The target is the small subunit of a phage terminase from Aureliella helgolandensis, or possibly one domain of it. The site is a mostly acidic surface of helices and loops, and the binder is a nanobody. Every statement about binding here rests on computed structures and computed outcomes, and nothing has been measured.

Target sequence: MSNLKAKTEAKLAEPKTLDETNILSGADILTADKLRAVPVVTHEWKAGSQVYVAELTADERDELEQSWGDYKRERDEEDGIGFRAWCAAYCICDASRNRTFIGRQVEAAETIGKKRGKTASRIFNTAARINGLTKADIDELEKN

Starting nanobody: EVQLVESGGGLVQAGGSLRLSCVASGITSSLKFMAWYRQPPGNERDWVATIRRDQTFYADSVKGRFTVSRDNAKNTLYLQMNSLEPEDTATYYCWDPRRRIWGQGTLVTVSS

Predicted complex (target, then binder):
Amino acid sequence: MSNLKAKTEAKLAEPKTLDETNILSGADILTADKLRAVPVVTHEWKAGSQVYVAELTADERDELEQSWGDYKRERDEEDGIGFRAWCAAYCICDASRNRTFIGRQVEAAETIGKKRGKTASRIFNTAARINGLTKADIDELEKN
Amino acid sequence: EVQLVESGGGLVQAGGSLRLSCVASGITSSLKFMAWYRQPPGNERDWVATIRRDQTFYADSVKGRFTVSRDNAKNTLYLQMNSLEPEDTATYYCWDPRRRIWGQGTLVTVSS
Repeated sequence: MSNLKAKTEAKLAEPKTLDETNILSGADILTADKLRAVPVVTHEWKAGSQVYVAELTADERDELEQSWGDYKRERDEEDGIGFRAWCAAYCICDASRNRTFIGRQVEAAETIGKKRGKTASRIFNTAARINGLTKADIDELEKN
Repeated sequence: EVQLVESGGGLVQAGGSLRLSCVASGITSSLKFMAWYRQPPGNERDWVATIRRDQTFYADSVKGRFTVSRDNAKNTLYLQMNSLEPEDTATYYCWDPRRRIWGQGTLVTVSS
């Protein structure tokens, strides 16, 4: 066993599956989170380039899903825009988490959906991972 | 079918104001997702402003000068343009991204 495993097992020698001493107070919960902008390389679109992908607040996560549902319901016909491109368009941001396509999400999603799939998938997969979109969530959002 | 018709364009002096209207006709469910674009002479269309549900968004070049709004009872989208500059000279279009419908455009000319 490595020294790291022994150190980890020693740390767990007095286990608490749920530690009551670590229950957050209301004041702790009300402290604002510091959200990330995660870099993603986009060499296939332009050599040496990258974008950032935003970690969303709960409200932003809700707005992502609601805006997608609204768009699907109100478009006159299927237009080839899928949830994966919609999510990528929503989450692309600058290094300060300023979302790039605010106000232009339909146009951005259409354009992203026509770009090289490897890069678009890398952006979507990063967004899904950092924002906790499960396979079940994605399957439901892609339905119809 | 749904049609978008802009109006309110014209000739105005720099520093002046105009209000553009975009009337939606035909079978309309809502003006939840609507945008304004403009096309300066000899150039490509540029995004100006979007209204999405209760949110509004603006291009940096027009922030603080332009305001987008809607009146659902009249099926009308508005663009209030204040402190106009010669660089605002363009044909202005309303855009329904969900239905992929453009209006015919209304010309705004800002003279110095």

Residues are numbered sequentially along each chain, not by an antibody scheme, and every swap is in the binder.

Once p.Thr50Asp is made in CDR2, the binder is predicted to grip far more loosely than the starting design. Thr50 rests against the target's Gly103 and hydrogen-bonds to its backbone. The aspartate variant cannot be placed reliably, but a plausible cost is burying a negative charge against that loop.

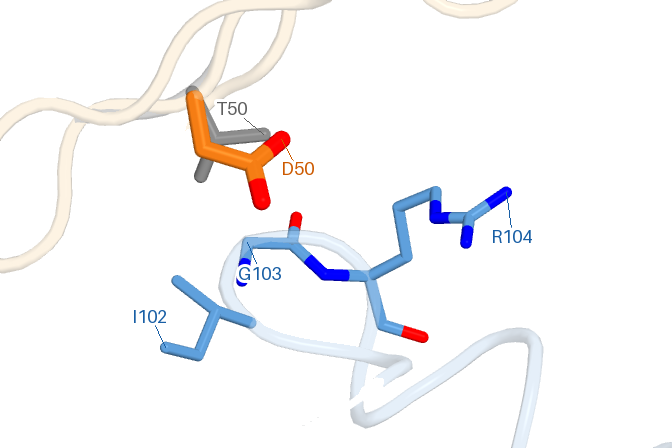
The p.Thr50Asp variant laid onto the earlier pose, with the old side chain gray, the new one orange and target Ile102, Gly103 and Arg104 blue. The close-ups each come from a single predicted structure, whose polar contacts are dashed; the text follows the consensus of the predictions, so the two can differ.

The p.Lys32His variant's modelled grip is about the same as before. Lys32, in CDR1, lies against the target's Glu74 and forms a salt bridge with it, whereas histidine finds no lasting partner. Some packing elsewhere also goes. The salt bridge appears dispensable, though a tie leaves the running best unchanged.

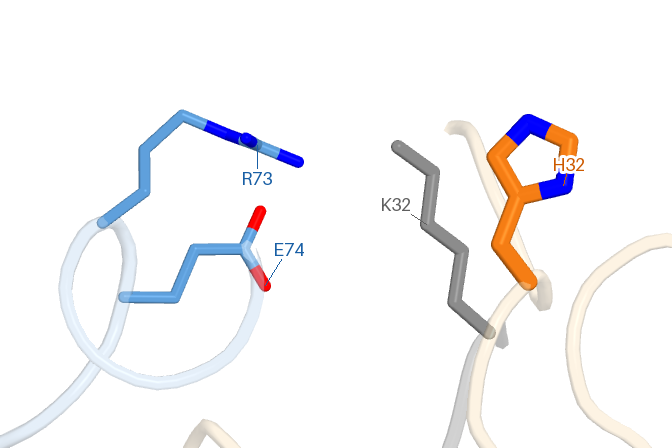
The p.Lys32His swap beside target Arg73 and Glu74.

Against the running best, p.Arg100Tyr is computed to be weaker. Arg100, in CDR3, pairs with the target's Asp79 and Glu110, and with tyrosine no dependable arrangement emerges. A neutral ring presumably cannot replace a positive charge between these carboxylates.

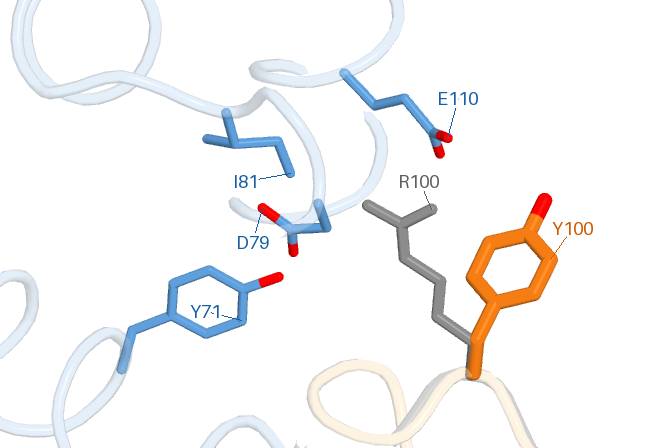
The p.Arg100Tyr variant laid onto the earlier pose, with target Tyr71, Asp79, Ile81 and Glu110.

What p.Lys32Leu produces is essentially unaltered predicted binding. Leucine gives up the salt bridge but still leans on the target's Glu74, while the binder's Phe33 gains contact with target Trp86. Position 32 again seems not to need a charge.

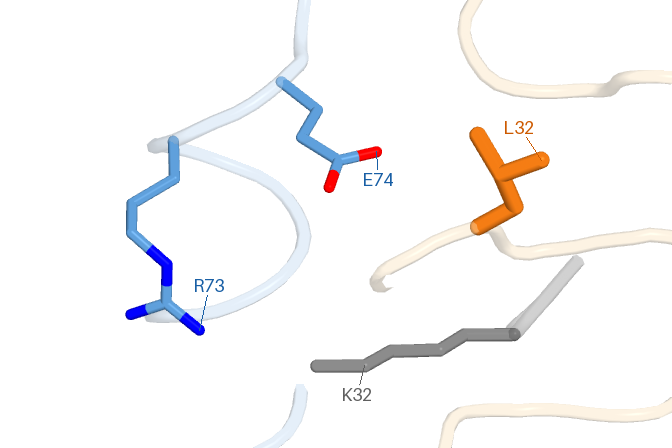
The p.Lys32Leu swap beside target Arg73 and Glu74.

The p.Phe57Ile variant is expected to be a worse binder than the running best. Phe57, in CDR2, covers the target's Ile102 and Gly103. The variant's placement is uncertain, so its contacts cannot be read, but hydrophobicity alone seems a poor substitute for the broad ring.

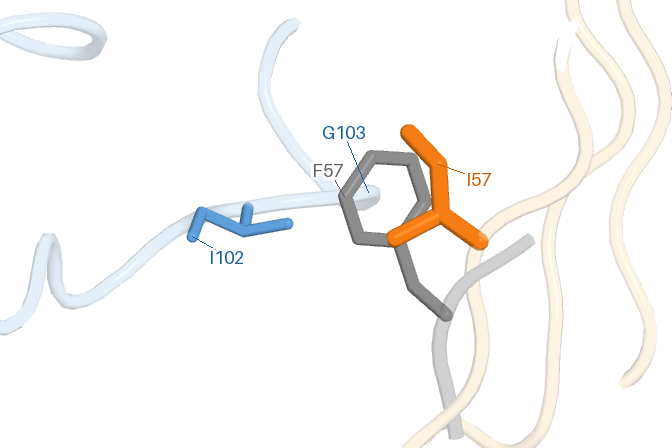
The p.Phe57Ile swap with target Ile102 and Gly103.

The p.Trp95Tyr swap is a predicted loss for binding. Trp95, in CDR3, both presses against the target's Glu107 and hydrogen-bonds to it. Tyrosine can also donate a hydrogen bond, yet the variant has no trustworthy pose, suggesting that the indole's size and donor geometry matter.

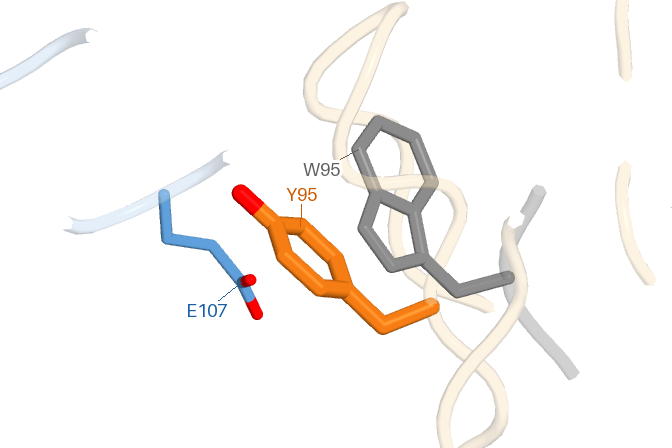
The p.Trp95Tyr swap with target Glu107.

With p.Gln55Arg in place, the binder is predicted to grip far more tightly than the running best. Gln55, in CDR2, only grazes the target's Glu63. Arginine lies along that residue and reaches target Asp59 to form a salt bridge, so length and positive charge probably engage an underused acidic patch. Elsewhere, the binder's Phe33 trades target Asp70 for Trp86, and its Arg100 gains a hydrogen bond to target Tyr71. This variant becomes the running best.

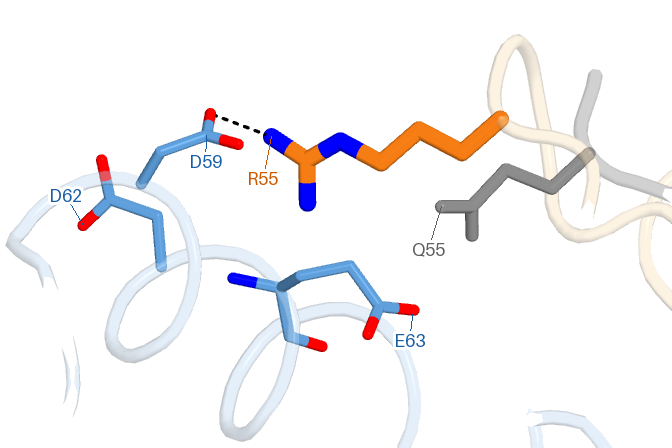
The p.Gln55Arg swap with target Asp59, Asp62 and Glu63.

The p.Arg98Leu variant's computed grip is tighter than before. Arg98, in CDR3, sits against the target's Tyr71, Glu74 and Arg75, with a salt bridge to Glu74. Leucine keeps the packing without the bridge, which suggests that this spot values a compact nonpolar group above charge. The binder's Phe33 gains contact with target Ser67 and Asp70, and its Arg52 hydrogen-bonds to the backbone of target Ile102, although neighbouring CDR3 residues shed some contacts. Leu98 is carried forward with Arg55.

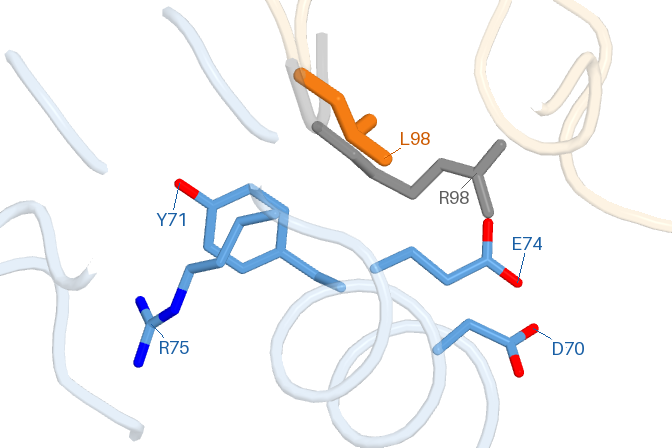
The p.Arg98Leu swap with target Asp70, Tyr71, Glu74 and Arg75.

Compared with the running best, p.Arg99Tyr is modelled as much weaker. The binder's Arg99 forms a salt bridge with the target's Asp76, while tyrosine makes no consistent contact. The recently gained contacts with target Ser67 and the Ile102 backbone also disappear. Losing the charge pair is the likeliest cause.

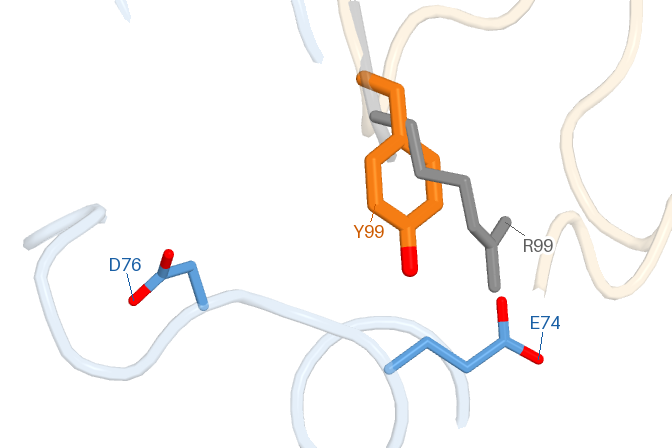
The p.Arg99Tyr swap with target Glu74 and Asp76.

What p.Phe57His yields is weaker predicted binding. Histidine keeps phenylalanine's contact with the target's Ile102 and adds a hydrogen bond to target Glu63, but the binder's Arg52 loses its backbone hydrogen bond and its Arg53 leaves target Gln66. Taken with the isoleucine result, this suggests that position 57 favors a side chain that is both aromatic and nonpolar.

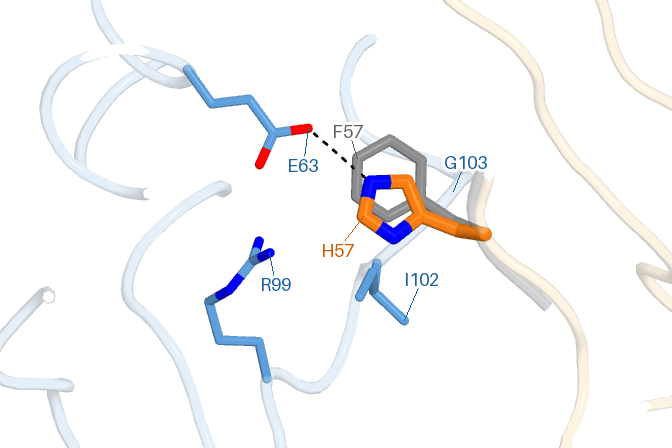
The p.Phe57His swap with target Glu63, Arg99, Ile102 and Gly103.

The p.Lys32Ser variant is expected to be about as good a binder as the running best. In the current design, Lys32 touches the target's Asp70 and Glu74 and forms salt bridges with them. Serine instead hydrogen-bonds to Glu74 through its side chain and backbone. Packing increases elsewhere while the binder's Arg100 loses target Asp79, so gains and losses may cancel. The swap is not kept.

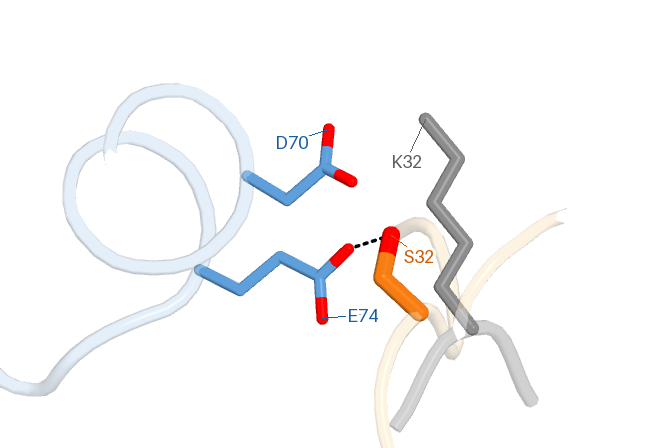
The p.Lys32Ser swap with target Asp70 and Glu74.

The p.Thr50Ser swap is a computed loss for binding. Serine preserves both the hydrogen bond and the packing at the target's Gly103, so the local contacts do not explain the result. Threonine's methyl group may fill space or steady the hydroxyl, and the binder's Arg52 does lose its bond to the target's Ile102 backbone.

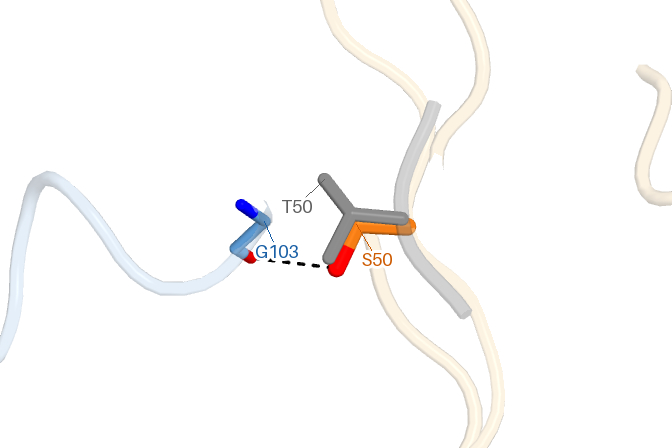
The p.Thr50Ser swap with target Gly103.

Once p.Lys32Ile is made, the binder is predicted to hold the target more tightly than the running best does. Isoleucine stays against the target's Asp70 and Glu74 without lysine's salt bridges, and other contacts are unchanged. Its branched shape may fit this helix face well. Hydrophobicity alone is a doubtful explanation, since leucine only ties, albeit in an earlier background. Ile32 joins the running best.

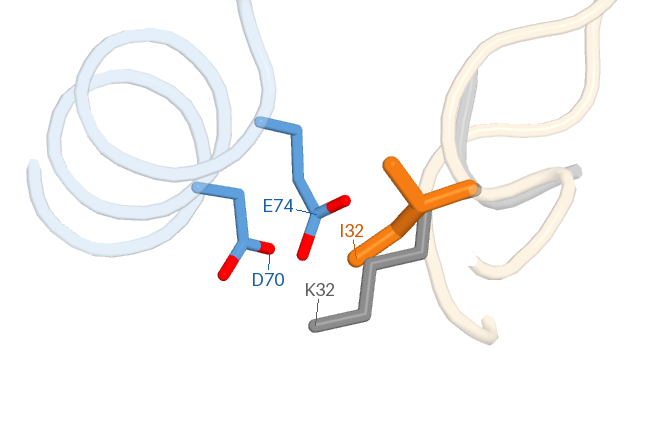
The p.Lys32Ile swap with target Asp70 and Glu74.

The p.Leu98Gln variant's modelled grip is far looser than before. Glutamine still meets the target's Tyr71 and Glu74 and adds a hydrogen bond to its Asp70 backbone, but loses the contact with target Arg75 that leucine and arginine both make. The salt bridge from binder Arg55 to target Asp59 also goes. The new hydrogen bond apparently cannot repay these losses.

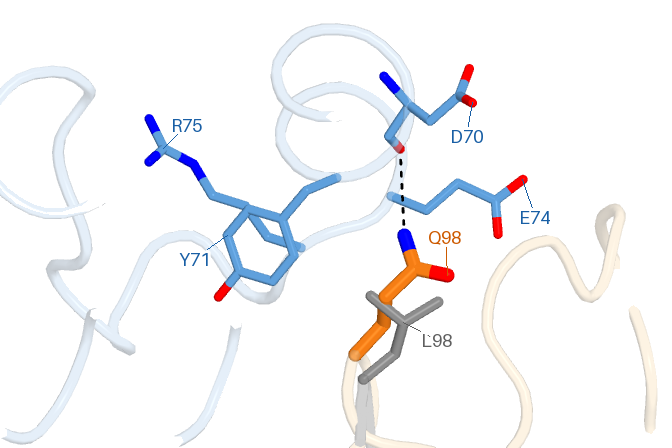
The p.Leu98Gln swap with target Asp70, Tyr71, Glu74 and Arg75.

Set against the running best, p.Arg100Lys is roughly equivalent in predicted binding. Lysine retains the salt bridge to the target's Glu110 and lets go of its Asp79, while the binder's Arg52 gains a bridge to target Asp70. Alongside the tyrosine result, this step suggests that positive charge matters more here than arginine's exact shape. Arg100 stays.

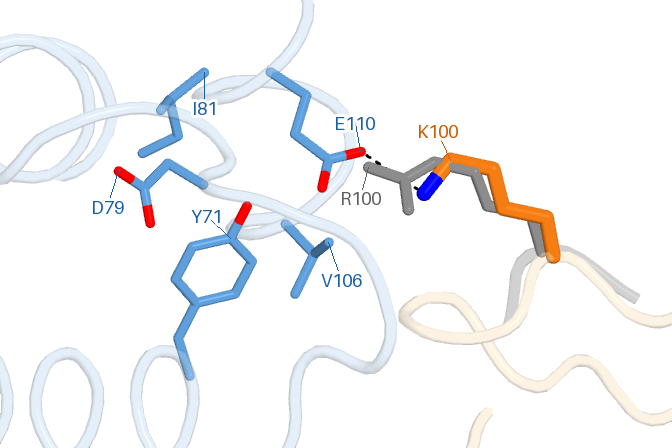
The p.Arg100Lys swap with target Tyr71, Asp79, Ile81, Val106 and Glu110.

The p.Arg53Thr swap is about binding-neutral in the prediction. Arg53, in CDR2, rests on the target's Gln66 and pairs with its Asp70, but also lies near the like charge of target Arg73. Threonine keeps the Gln66 contact and hydrogen-bonds to Asp70. Relief from repulsion may offset the lost salt bridge, and this step leaves the running best as it is.

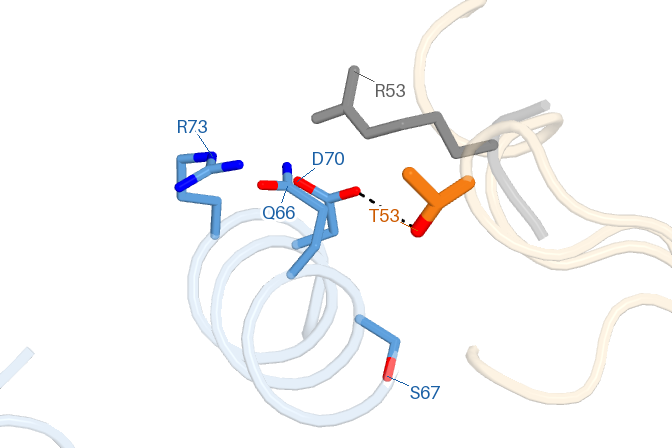
The p.Arg53Thr swap with target Gln66, Ser67, Asp70 and Arg73.

The p.Pro97Phe variant is expected to be a far worse binder than the running best. Pro97 sits against the target's Val106, and the phenylalanine variant cannot be positioned with confidence. The large ring may crowd the interface, or CDR3 may depend on proline to hold its shape.

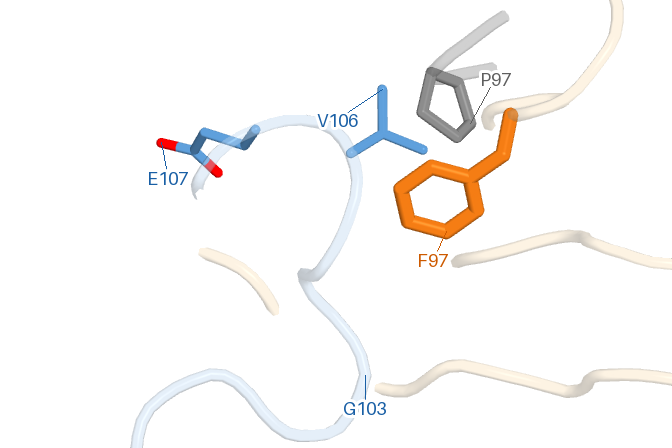
The p.Pro97Phe swap with target Gly103, Val106 and Glu107.

The best design overall carries p.Gln55Arg, p.Arg98Leu and p.Lys32Ile. Its interface is modelled with confidence, and it is predicted to bind far better than the start.

Final nanobody: EVQLVESGGGLVQAGGSLRLSCVASGITSSLIFMAWYRQPPGNERDWVATIRRDRTFYADSVKGRFTVSRDNAKNTLYLQMNSLEPEDTATYYCWDPLRRIWGQGTLVTVSS

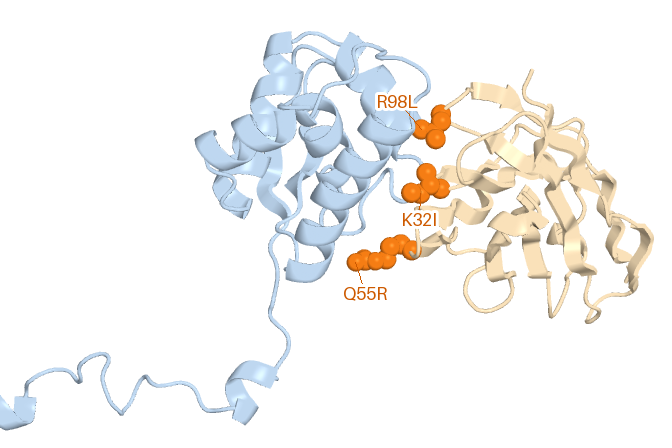
The whole final complex, with the target pale blue, the binder pale orange and the side chains that differ from the start as orange spheres.

Against this target, the predictions favor positive charge in specific places: binder Arg55 reaching target Asp59, binder Arg99 at target Asp76, and arginine or lysine at position 100 near target Glu110. Along the target's stretch from Asp70 to Arg75, they favor nonpolar packing from binder Ile32 and Leu98, despite the available salt bridges. Around the target's Ile102 to Glu107, they favor keeping binder Thr50, Phe57, Trp95 and Pro97, where every replacement tried fares worse. The binder's Phe33, Tyr37, Trp47 and Arg52 also line the interface but are untested, while position 53 accepts threonine as well as arginine.

The predictions argue against tyrosine at binder positions 95, 99 and 100, an acid or a shorter side chain at 50, a bulky ring at 97, and exchanging nonpolar side chains at 57 or 98 for polar ones, even when that adds a hydrogen bond.